The starting design was a 63-residue minibinder set against an ArpU family phage transcriptional regulator from Clostridium. Every structure and binding effect described here was predicted by computation, and none was measured.

Target sequence: MGISREEYKILKSKAERELKNYPYYLISLETPGLGSATRWDLVYEKSNCPSSKVESEAIDNDYRRRVIHAIEYVIDRLDNSSKKIIETSYFREDITREEVQEELKIDRNRYYRLKKNSLEKFILALAYI

Starting design: SQRLRRIFFAAAILFRRARTPEQLRLIKYILEKDPALQRVFMAEFGGGLSLDEFFDREIRRVQ

The predicted pose of the binder on its target:
């Protein structure tokens, strides 16, 4: 990736945030009748501009749909170990790294290498939305 | 189905993360709008309680 260290940190933080938000995005878009009424997003989003709320929600839903598709595209193409690492890091936070390592029979270095390689794929996929 | 599995995955995560009555009320609202999801969710988490009984209890726990 031909970008600065600072740009990489920003993209990584964004990718990690979107991965953690994926369950919120998915349920809000997949539940009929929840369009602009999804209060979960308001609790986790900082907005001081109520007059643009309707337009902001419409733009947010289109953005969220593209994020969901990018995330699922990458997940479907990860190997099983990488998929487990991402799922337990960002979706199911009730399992420790050590427990994941034991289940997958990998050491710490391999765990972080797989996680890093996976995050780089999410960063790339999210850049194209 | 694939849709129900994805939505249940999300609902379970949101429930495990819920820390406020407002978040729990949102989950309850989602379940009220999706009867298939409600059945699967309540089978997993409900412990034999009705939807109202379950969420009244959970809201009390976070207050």
């Amino acid at each position: 990736m031909g970008i600065s260290r600072e740009e990489y940190k920003i993209l990584k933080s964004k990718a990690e945030r979107e991965l953690k938000n994926y369950p919120y995005y998915l349920i809000s878009l997949e539940t009929p009748g929840l369009g602009s009424a999804t209060r979960w997003d308001l609790v986790y989003e900082k907005s001081n501009c109520p007059s643009s709320k309707v337009e902001s929600e419409a733009i947010d839903n289109d953005y969220r749909r593209r994020v969901i598709h990018a995330i699922e595209y990458v997940i479907d193409r990860l190997d099983n170990s990488s998929k487990k690492i991402i799922e337990t890091s960002y979706f199911r936070e009730d399992i420790t790294r050590e427990e994941v390592q034991e289940e997958l029979k990998i050491d710490r270095n391999r765990y972080y290498r797989l996680k890093k390689n996976s995050l780089e794929k999410f960063i790339l996929a999210l850049a194209y939305i | 189905s694939q849709r129900l599995r994805r939505i249940f995955f999300a609902a379970a995560i949101l429930f495990r993360r819920a820390r406020t009555p407002e978040q729990l009320r949102l989950i309850k609202y989602i379940l009220e709008k999706d009867p298939a999801l409600q059945r699967v969710f309540m089978a997993e988490f409900g412990g034999g309680l009705s939807l109202d009984e379950f969420f009244d209890r959970e809201i009390r726990r976070v207050q």

The binder met the target with two helices. Helix 1 ran across target Pro23, Tyr24, Leu26, Ile27 and Phe91, with binder Arg6 and Arg17 pairing with target glutamates at either end. Helix 2 rested against target Ile27, Thr31, Leu34, Trp40 and Tyr44. Each variant carried one binder mutation and was compared with the parent sequence, meaning the best design up to that point.

What Arg6Tyr did to predicted binding was strengthen it greatly. In helix 1, the arginine had lain against target Leu26 and formed salt bridges with Glu30 and Glu72. The tyrosine instead nestled against target Tyr22, Glu87 and Phe91 and hydrogen-bonded to Glu87. The whole binder shifted, giving up a few contacts while its Gln2 gained hydrogen bonds to target Asp76 and Lys83. An aromatic ring probably suited these aromatic neighbours, though the new pose may also have contributed. This variant became the parent sequence.

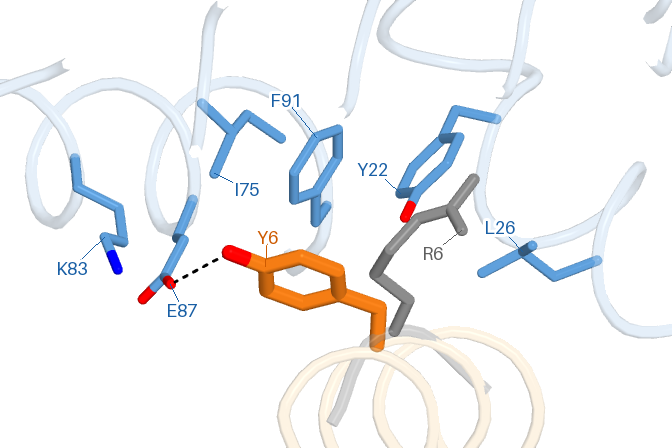
Arg6Tyr is shown with the old binder laid onto the new pose, the old side chain in gray, the new in orange, and target residues including Tyr22, Glu87 and Phe91 in blue. In every panel, a dashed line is a polar contact in that particular model; the discussion ignores those that don't recur across predictions.

On this prediction, Arg16Trp made binding about the same. The helix 1 arginine had formed a salt bridge with target Asp94, whereas tryptophan found no lasting partner. Binder Gln23 and Leu26 picked up contacts with target Val43, which may have offset the loss. The parent sequence kept Arg16.

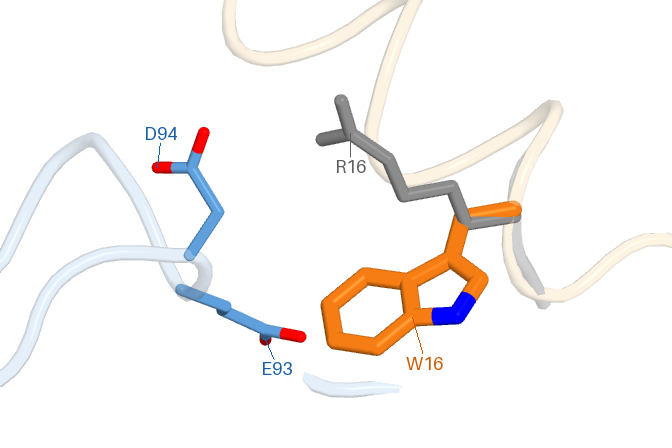
Arg16Trp is shown beside target Glu93 and Asp94.

In the model, Arg16Ile appeared to leave the binder no better or worse at binding the target. The bridge to target Asp94 again disappeared, isoleucine made no steady contact, and binder Gln23 again reached the backbone of target Val43. Two unlike replacements suggested that the bridge was dispensable, as salt bridges competing with water often are. The mutation was not kept.

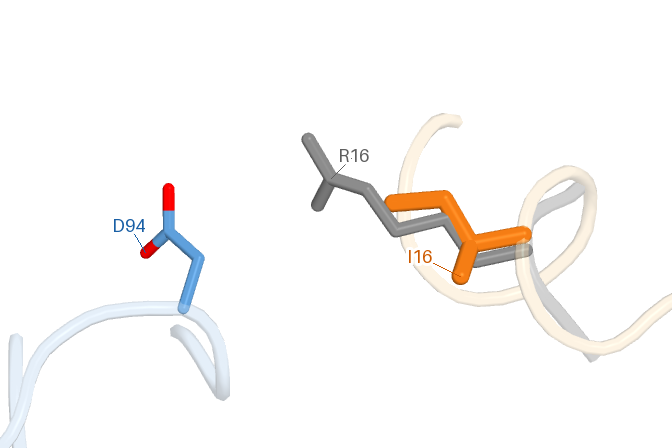
Arg16Ile is shown beside target Asp94.

The Tyr6Leu variant was expected to bind far less tightly than the parent sequence. It could not be placed reliably on the target, so its contacts were unknown. Leucine lacks both the ring that had met target Tyr22 and Phe91 and the hydroxyl that could bond to Glu87, and this variant alone could not separate those losses. Tyr6 stayed.

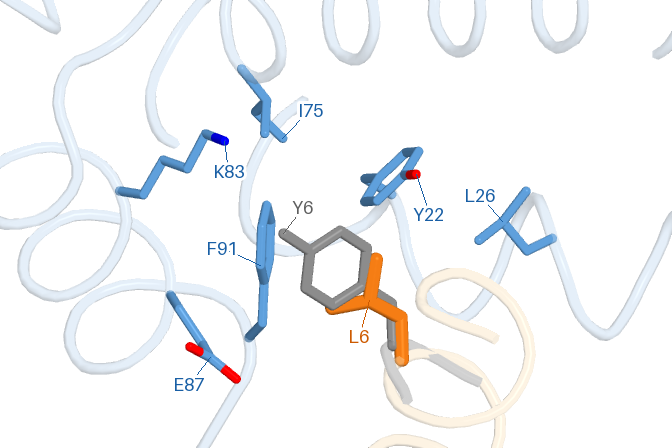
Tyr6Leu is shown with target Tyr22, Glu87 and Phe91.

With Ala10Met, predicted binding suffered badly. The alanine, in the middle of helix 1, had tucked its methyl group against target Pro23, Tyr24 and Ile27. The variant had no trustworthy pose, plausibly because a long side chain could not fit where the two proteins approached so closely. It was dropped.

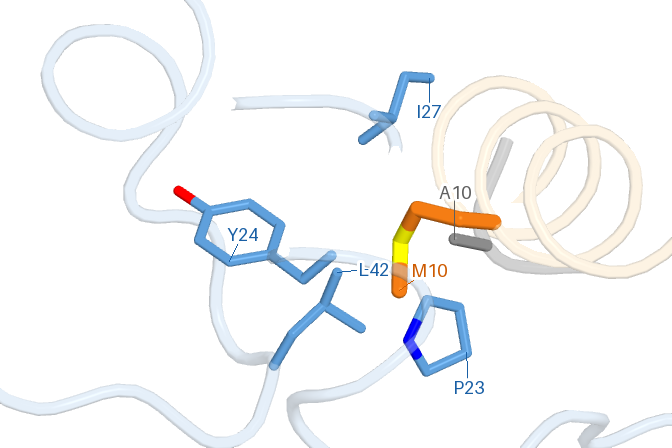
Ala10Met is shown with target Pro23, Tyr24, Ile27 and Leu42.

The computed effect of Ala10Lys was that binding became much weaker. Again no dependable complex emerged. Lysine would have brought charge as well as length into the same snug, largely nonpolar patch, but since neutral methionine had also fared poorly, size was the simplest shared explanation. Ala10 remained.

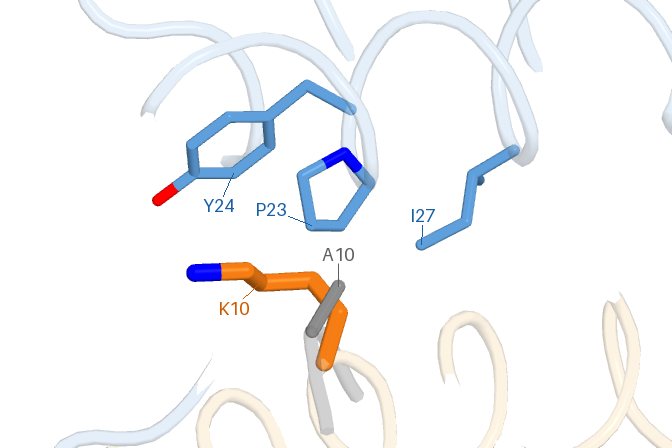
Ala10Lys is shown with target Pro23, Tyr24 and Ile27.

What Tyr6Phe did to modelled binding was leave it much as it was. Phenylalanine preserved the packing against target Tyr22, Glu87 and Phe91 and added Ile75. The hydrogen bond to target Glu87 was lost, as was the one between binder Gln2 and target Lys83. Read beside the leucine result, this implied that the ring mattered more than the hydroxyl. The parent sequence retained tyrosine.

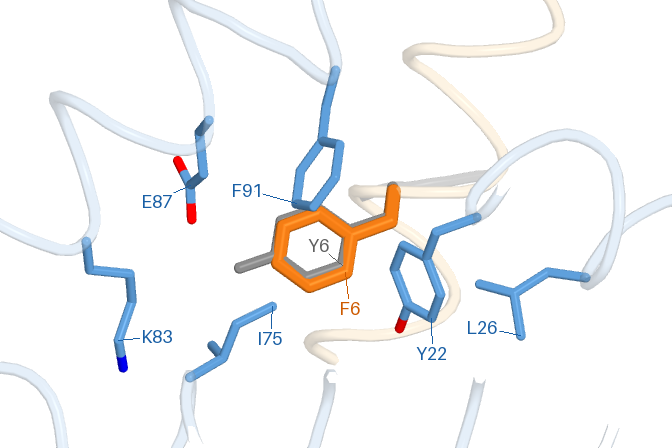
Tyr6Phe is shown with target Tyr22, Ile75, Glu87 and Phe91.

On this prediction, Ile13Asn made binding much stronger. The helix 1 isoleucine had simply leaned on target Arg92 and Glu93. Asparagine stayed against Glu93 and formed hydrogen bonds to target Tyr24 and to the backbone of Phe91 and Glu93. Loops often leave backbone groups unpaired, and an amide, which can both donate and accept hydrogen bonds, probably satisfied them as a hydrocarbon could not. Asn13 joined Tyr6 in the parent sequence.

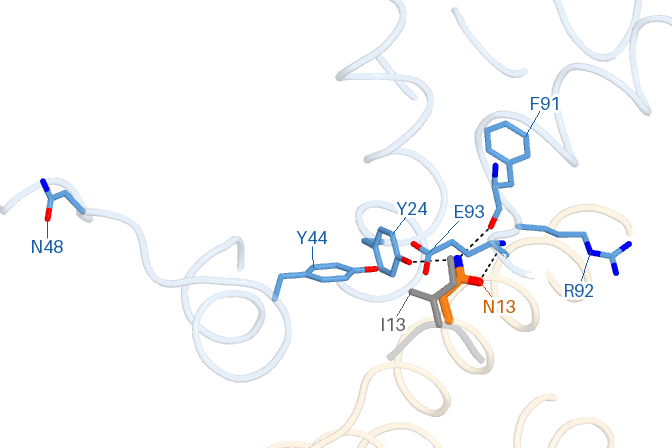
Ile13Asn is shown with target Tyr24, Phe91, Arg92 and Glu93.

In the model, Phe9Tyr appeared to leave the binder about equally able to bind. Either ring at this helix 1 position lay against target Phe91 and Arg92, and the added hydroxyl found no bonding partner on the target. Phe9 was retained.

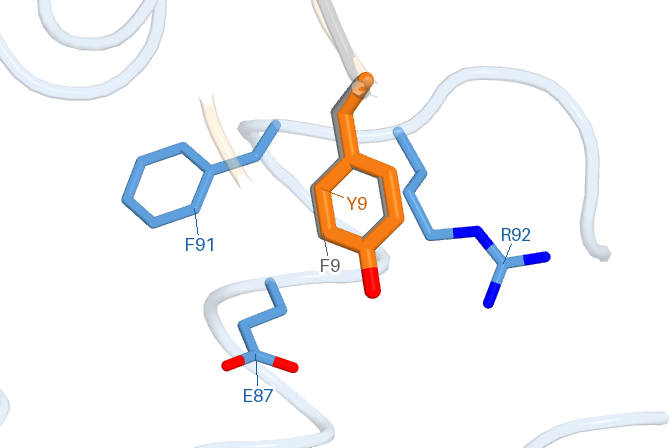
Phe9Tyr is shown with target Glu87, Phe91 and Arg92.

The Arg17Pro variant was predicted to bind far more weakly than the parent sequence. The arginine had rested against target Glu93 and formed a salt bridge with it, while the variant had no convincing placement. Proline removes the charge and also lacks the backbone hydrogen that a helix uses for bonding, so the lost bridge, a distorted helix 1 or both could have been responsible. The mutation was discarded.

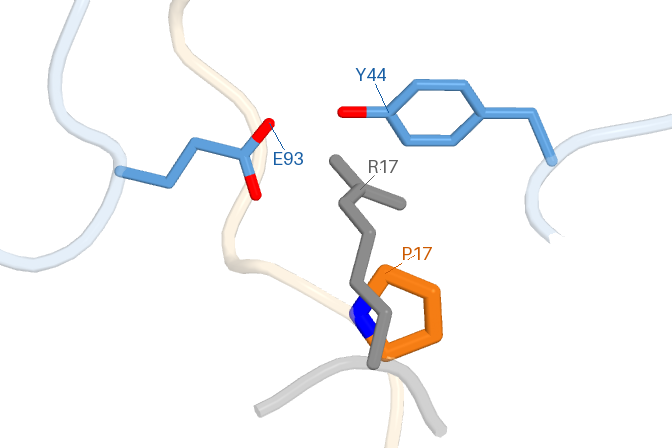
Arg17Pro is shown near target Tyr44 and Glu93, with the variant laid onto the earlier design's pose.

As for Lys33His, computed binding was essentially unaffected. In helix 2, lysine had touched target Thr31, and histidine touched the adjacent Pro32 instead. Binder Arg3 also lost a salt bridge to target Glu30 at no evident cost. One loop contact seemed as good as the other, and Lys33 stayed.

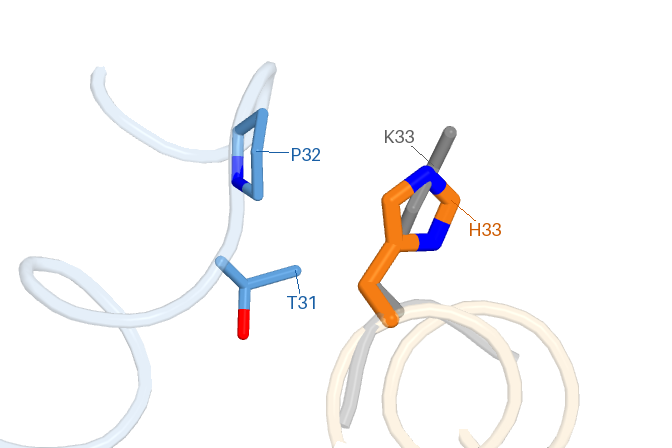
Lys33His is shown with target Thr31 and Pro32.

The predicted effect of Ile7Tyr was much weaker binding. The helix 1 isoleucine had sat against target Leu26 and Ile27. Tyrosine kept Leu26 but traded Ile27 for Glu30, while binder Tyr6 gained a contact with target Leu26. The broad, rigid ring may have been unable to settle against target Ile27, although these modest changes did not fully explain so large a loss. The variant was set aside.

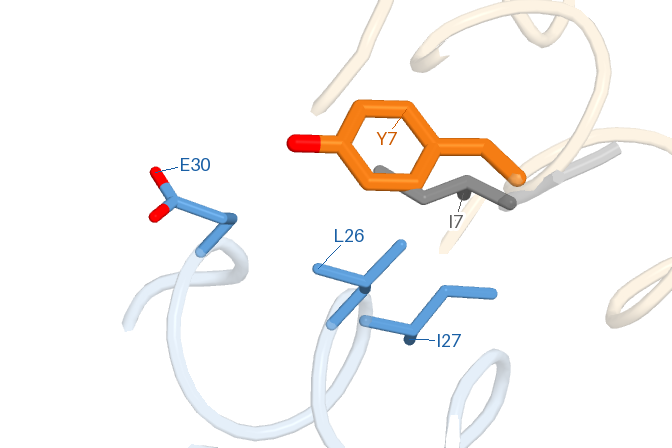
Ile7Tyr is shown with target Leu26, Ile27 and Glu30.

What Tyr29Leu did to predicted binding was leave it about level. The helix 2 tyrosine had hydrogen-bonded to the backbone of target Pro32. Leucine lay against target Leu34 instead, and binder Ile30 gained contact with target Trp40, so nonpolar packing may have made up for the bond. The parent sequence was unchanged.

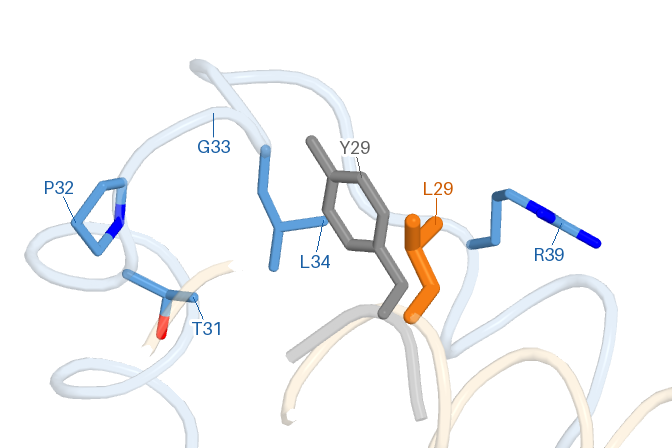
Tyr29Leu is shown with target Thr31, Pro32, Gly33 and Leu34.

On this prediction, Leu26Glu made no real difference to binding. Binder Leu26, in helix 2, had only grazed target Leu34 and Arg39, and glutamate merely brushed target Trp40. So marginal a position probably had little to lose from taking a charge. The mutation was not carried forward.

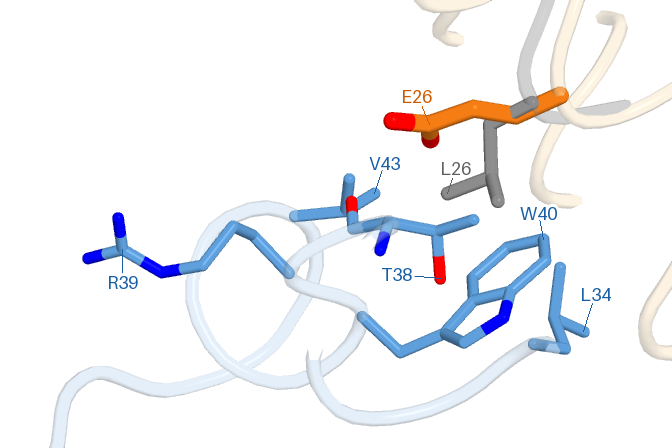
Leu26Glu is shown with target Leu34, Arg39 and Trp40.

In the model, Ile7Lys appeared to leave the binder better at binding the target. Lysine preserved isoleucine's contacts with target Leu26 and Ile27 and added a salt bridge to Glu30. Its slender, flexible carbon chain presumably supplied the packing that tyrosine had partly lost, while its charged tip reached the acid. Lys7 entered the parent sequence.

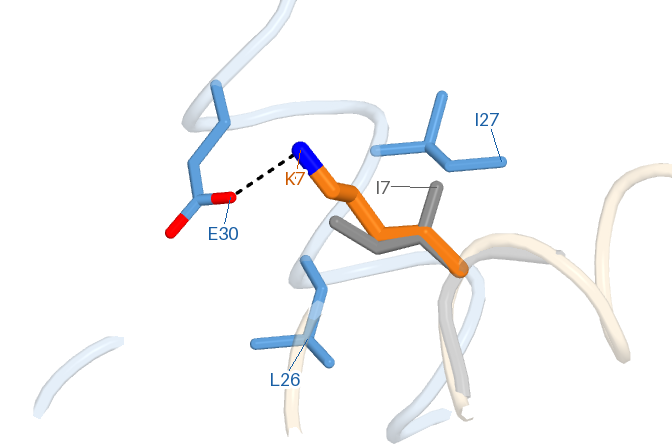
Ile7Lys is shown with target Leu26, Ile27 and Glu30.

The Leu26Asp variant was expected to bind about as well as this new parent sequence. The leucine had made only glancing contact with target Leu34, Arg39 and Val43, and aspartate settled against target Leu42. As with glutamate, the position seemed to contribute little. Leucine was kept.

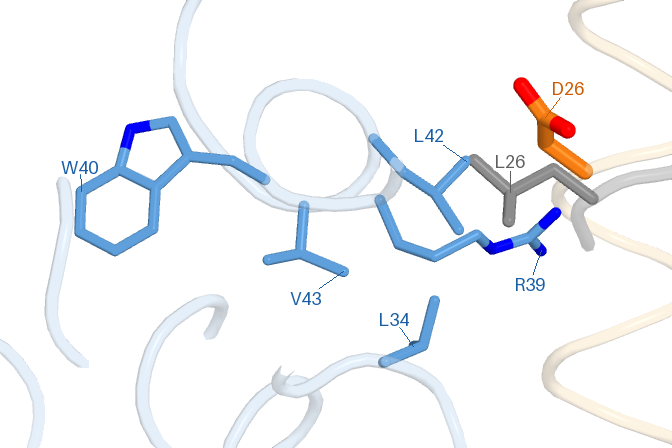
Leu26Asp is shown with target Leu34, Arg39, Leu42 and Val43.

With Asn13Leu, modelled binding suffered severely. Leucine still touched target Tyr24 and Glu93, but the hydrogen bonds to Tyr24 and the loop backbone vanished, and binder Arg16 lost its packing against target Asp94. Because leucine is close to asparagine in shape, the result pointed to polar bonding as this site's need, in agreement with the earlier comparison against isoleucine. Asn13 remained.

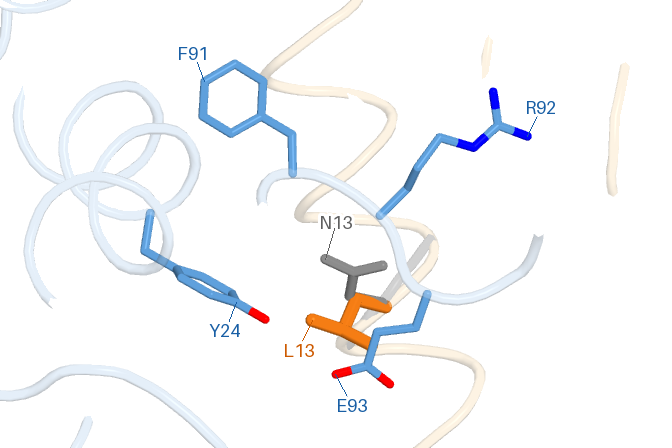
Asn13Leu is shown with target Tyr24, Phe91, Arg92 and Glu93.

The computed effect of Gln23Tyr was that binding became neither clearly stronger nor weaker. The helix 2 glutamine had rested on target Leu42, which tyrosine only skimmed, suggesting that the contact carried little weight. The parent sequence kept Gln23.

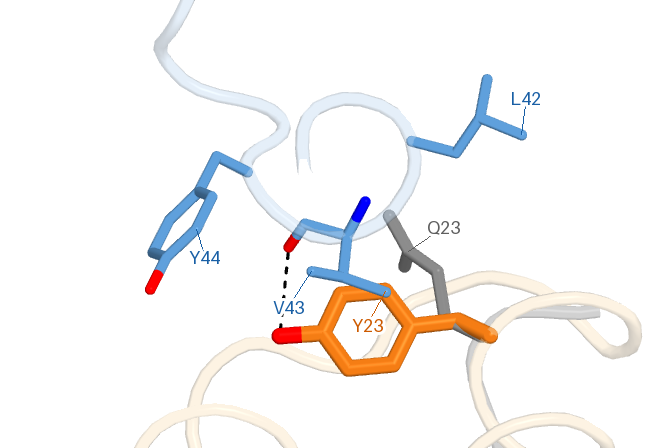
Gln23Tyr is shown with target Leu42, Val43 and Tyr44.

What Phe9Tyr did to predicted binding, now with Lys7 present, was leave it about the same. The ring again lay against target Phe91 and Arg92. Elsewhere, binder Leu14 gained contacts with target Trp40 and Tyr44, and binder Gln23 with Tyr44, but the additional touching brought no clear benefit. Phenylalanine stayed.

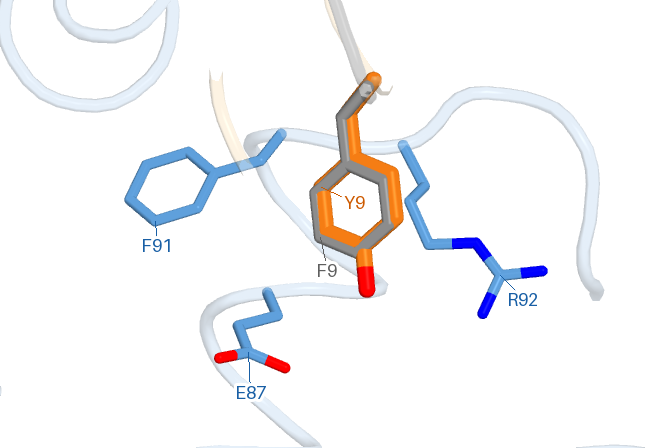
Phe9Tyr is shown beside target Glu87, Phe91 and Arg92.

The best design overall carried Arg6Tyr, Ile7Lys and Ile13Asn, and its predicted binding was far better than that of the starting design.

Final design: SQRLRYKFFAAANLFRRARTPEQLRLIKYILEKDPALQRVFMAEFGGGLSLDEFFDREIRRVQ

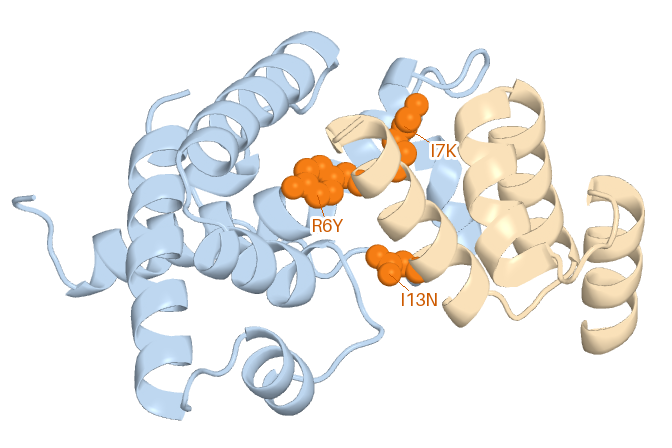
The whole final complex is shown with the target in pale blue, the binder in pale orange and the side chains that differ from the start as orange spheres.

Taken together, the predictions favored an interface carried by binder helix 1. Position 6 called for an aromatic ring, tyrosine or phenylalanine, against target Tyr22 and Phe91. Position 7 did best with lysine, lying across target Leu26 and Ile27 to reach Glu30. Position 10 favored a small alanine against target Pro23, Tyr24 and Ile27, and position 13 an asparagine bonding to Tyr24 and the backbone of Phe91 and Glu93. Position 9 accepted either ring tried, and Arg17 seemed worth keeping opposite target Glu93, although only proline was tested in its place. Position 16 and helix 2 positions 23, 26, 29 and 33 tolerated the mutations tried without gaining from them. The choices to avoid, on these predictions, were arginine or leucine at 6, a bulky ring at 7, long side chains at 10, nonpolar ones at 13 and proline at 17.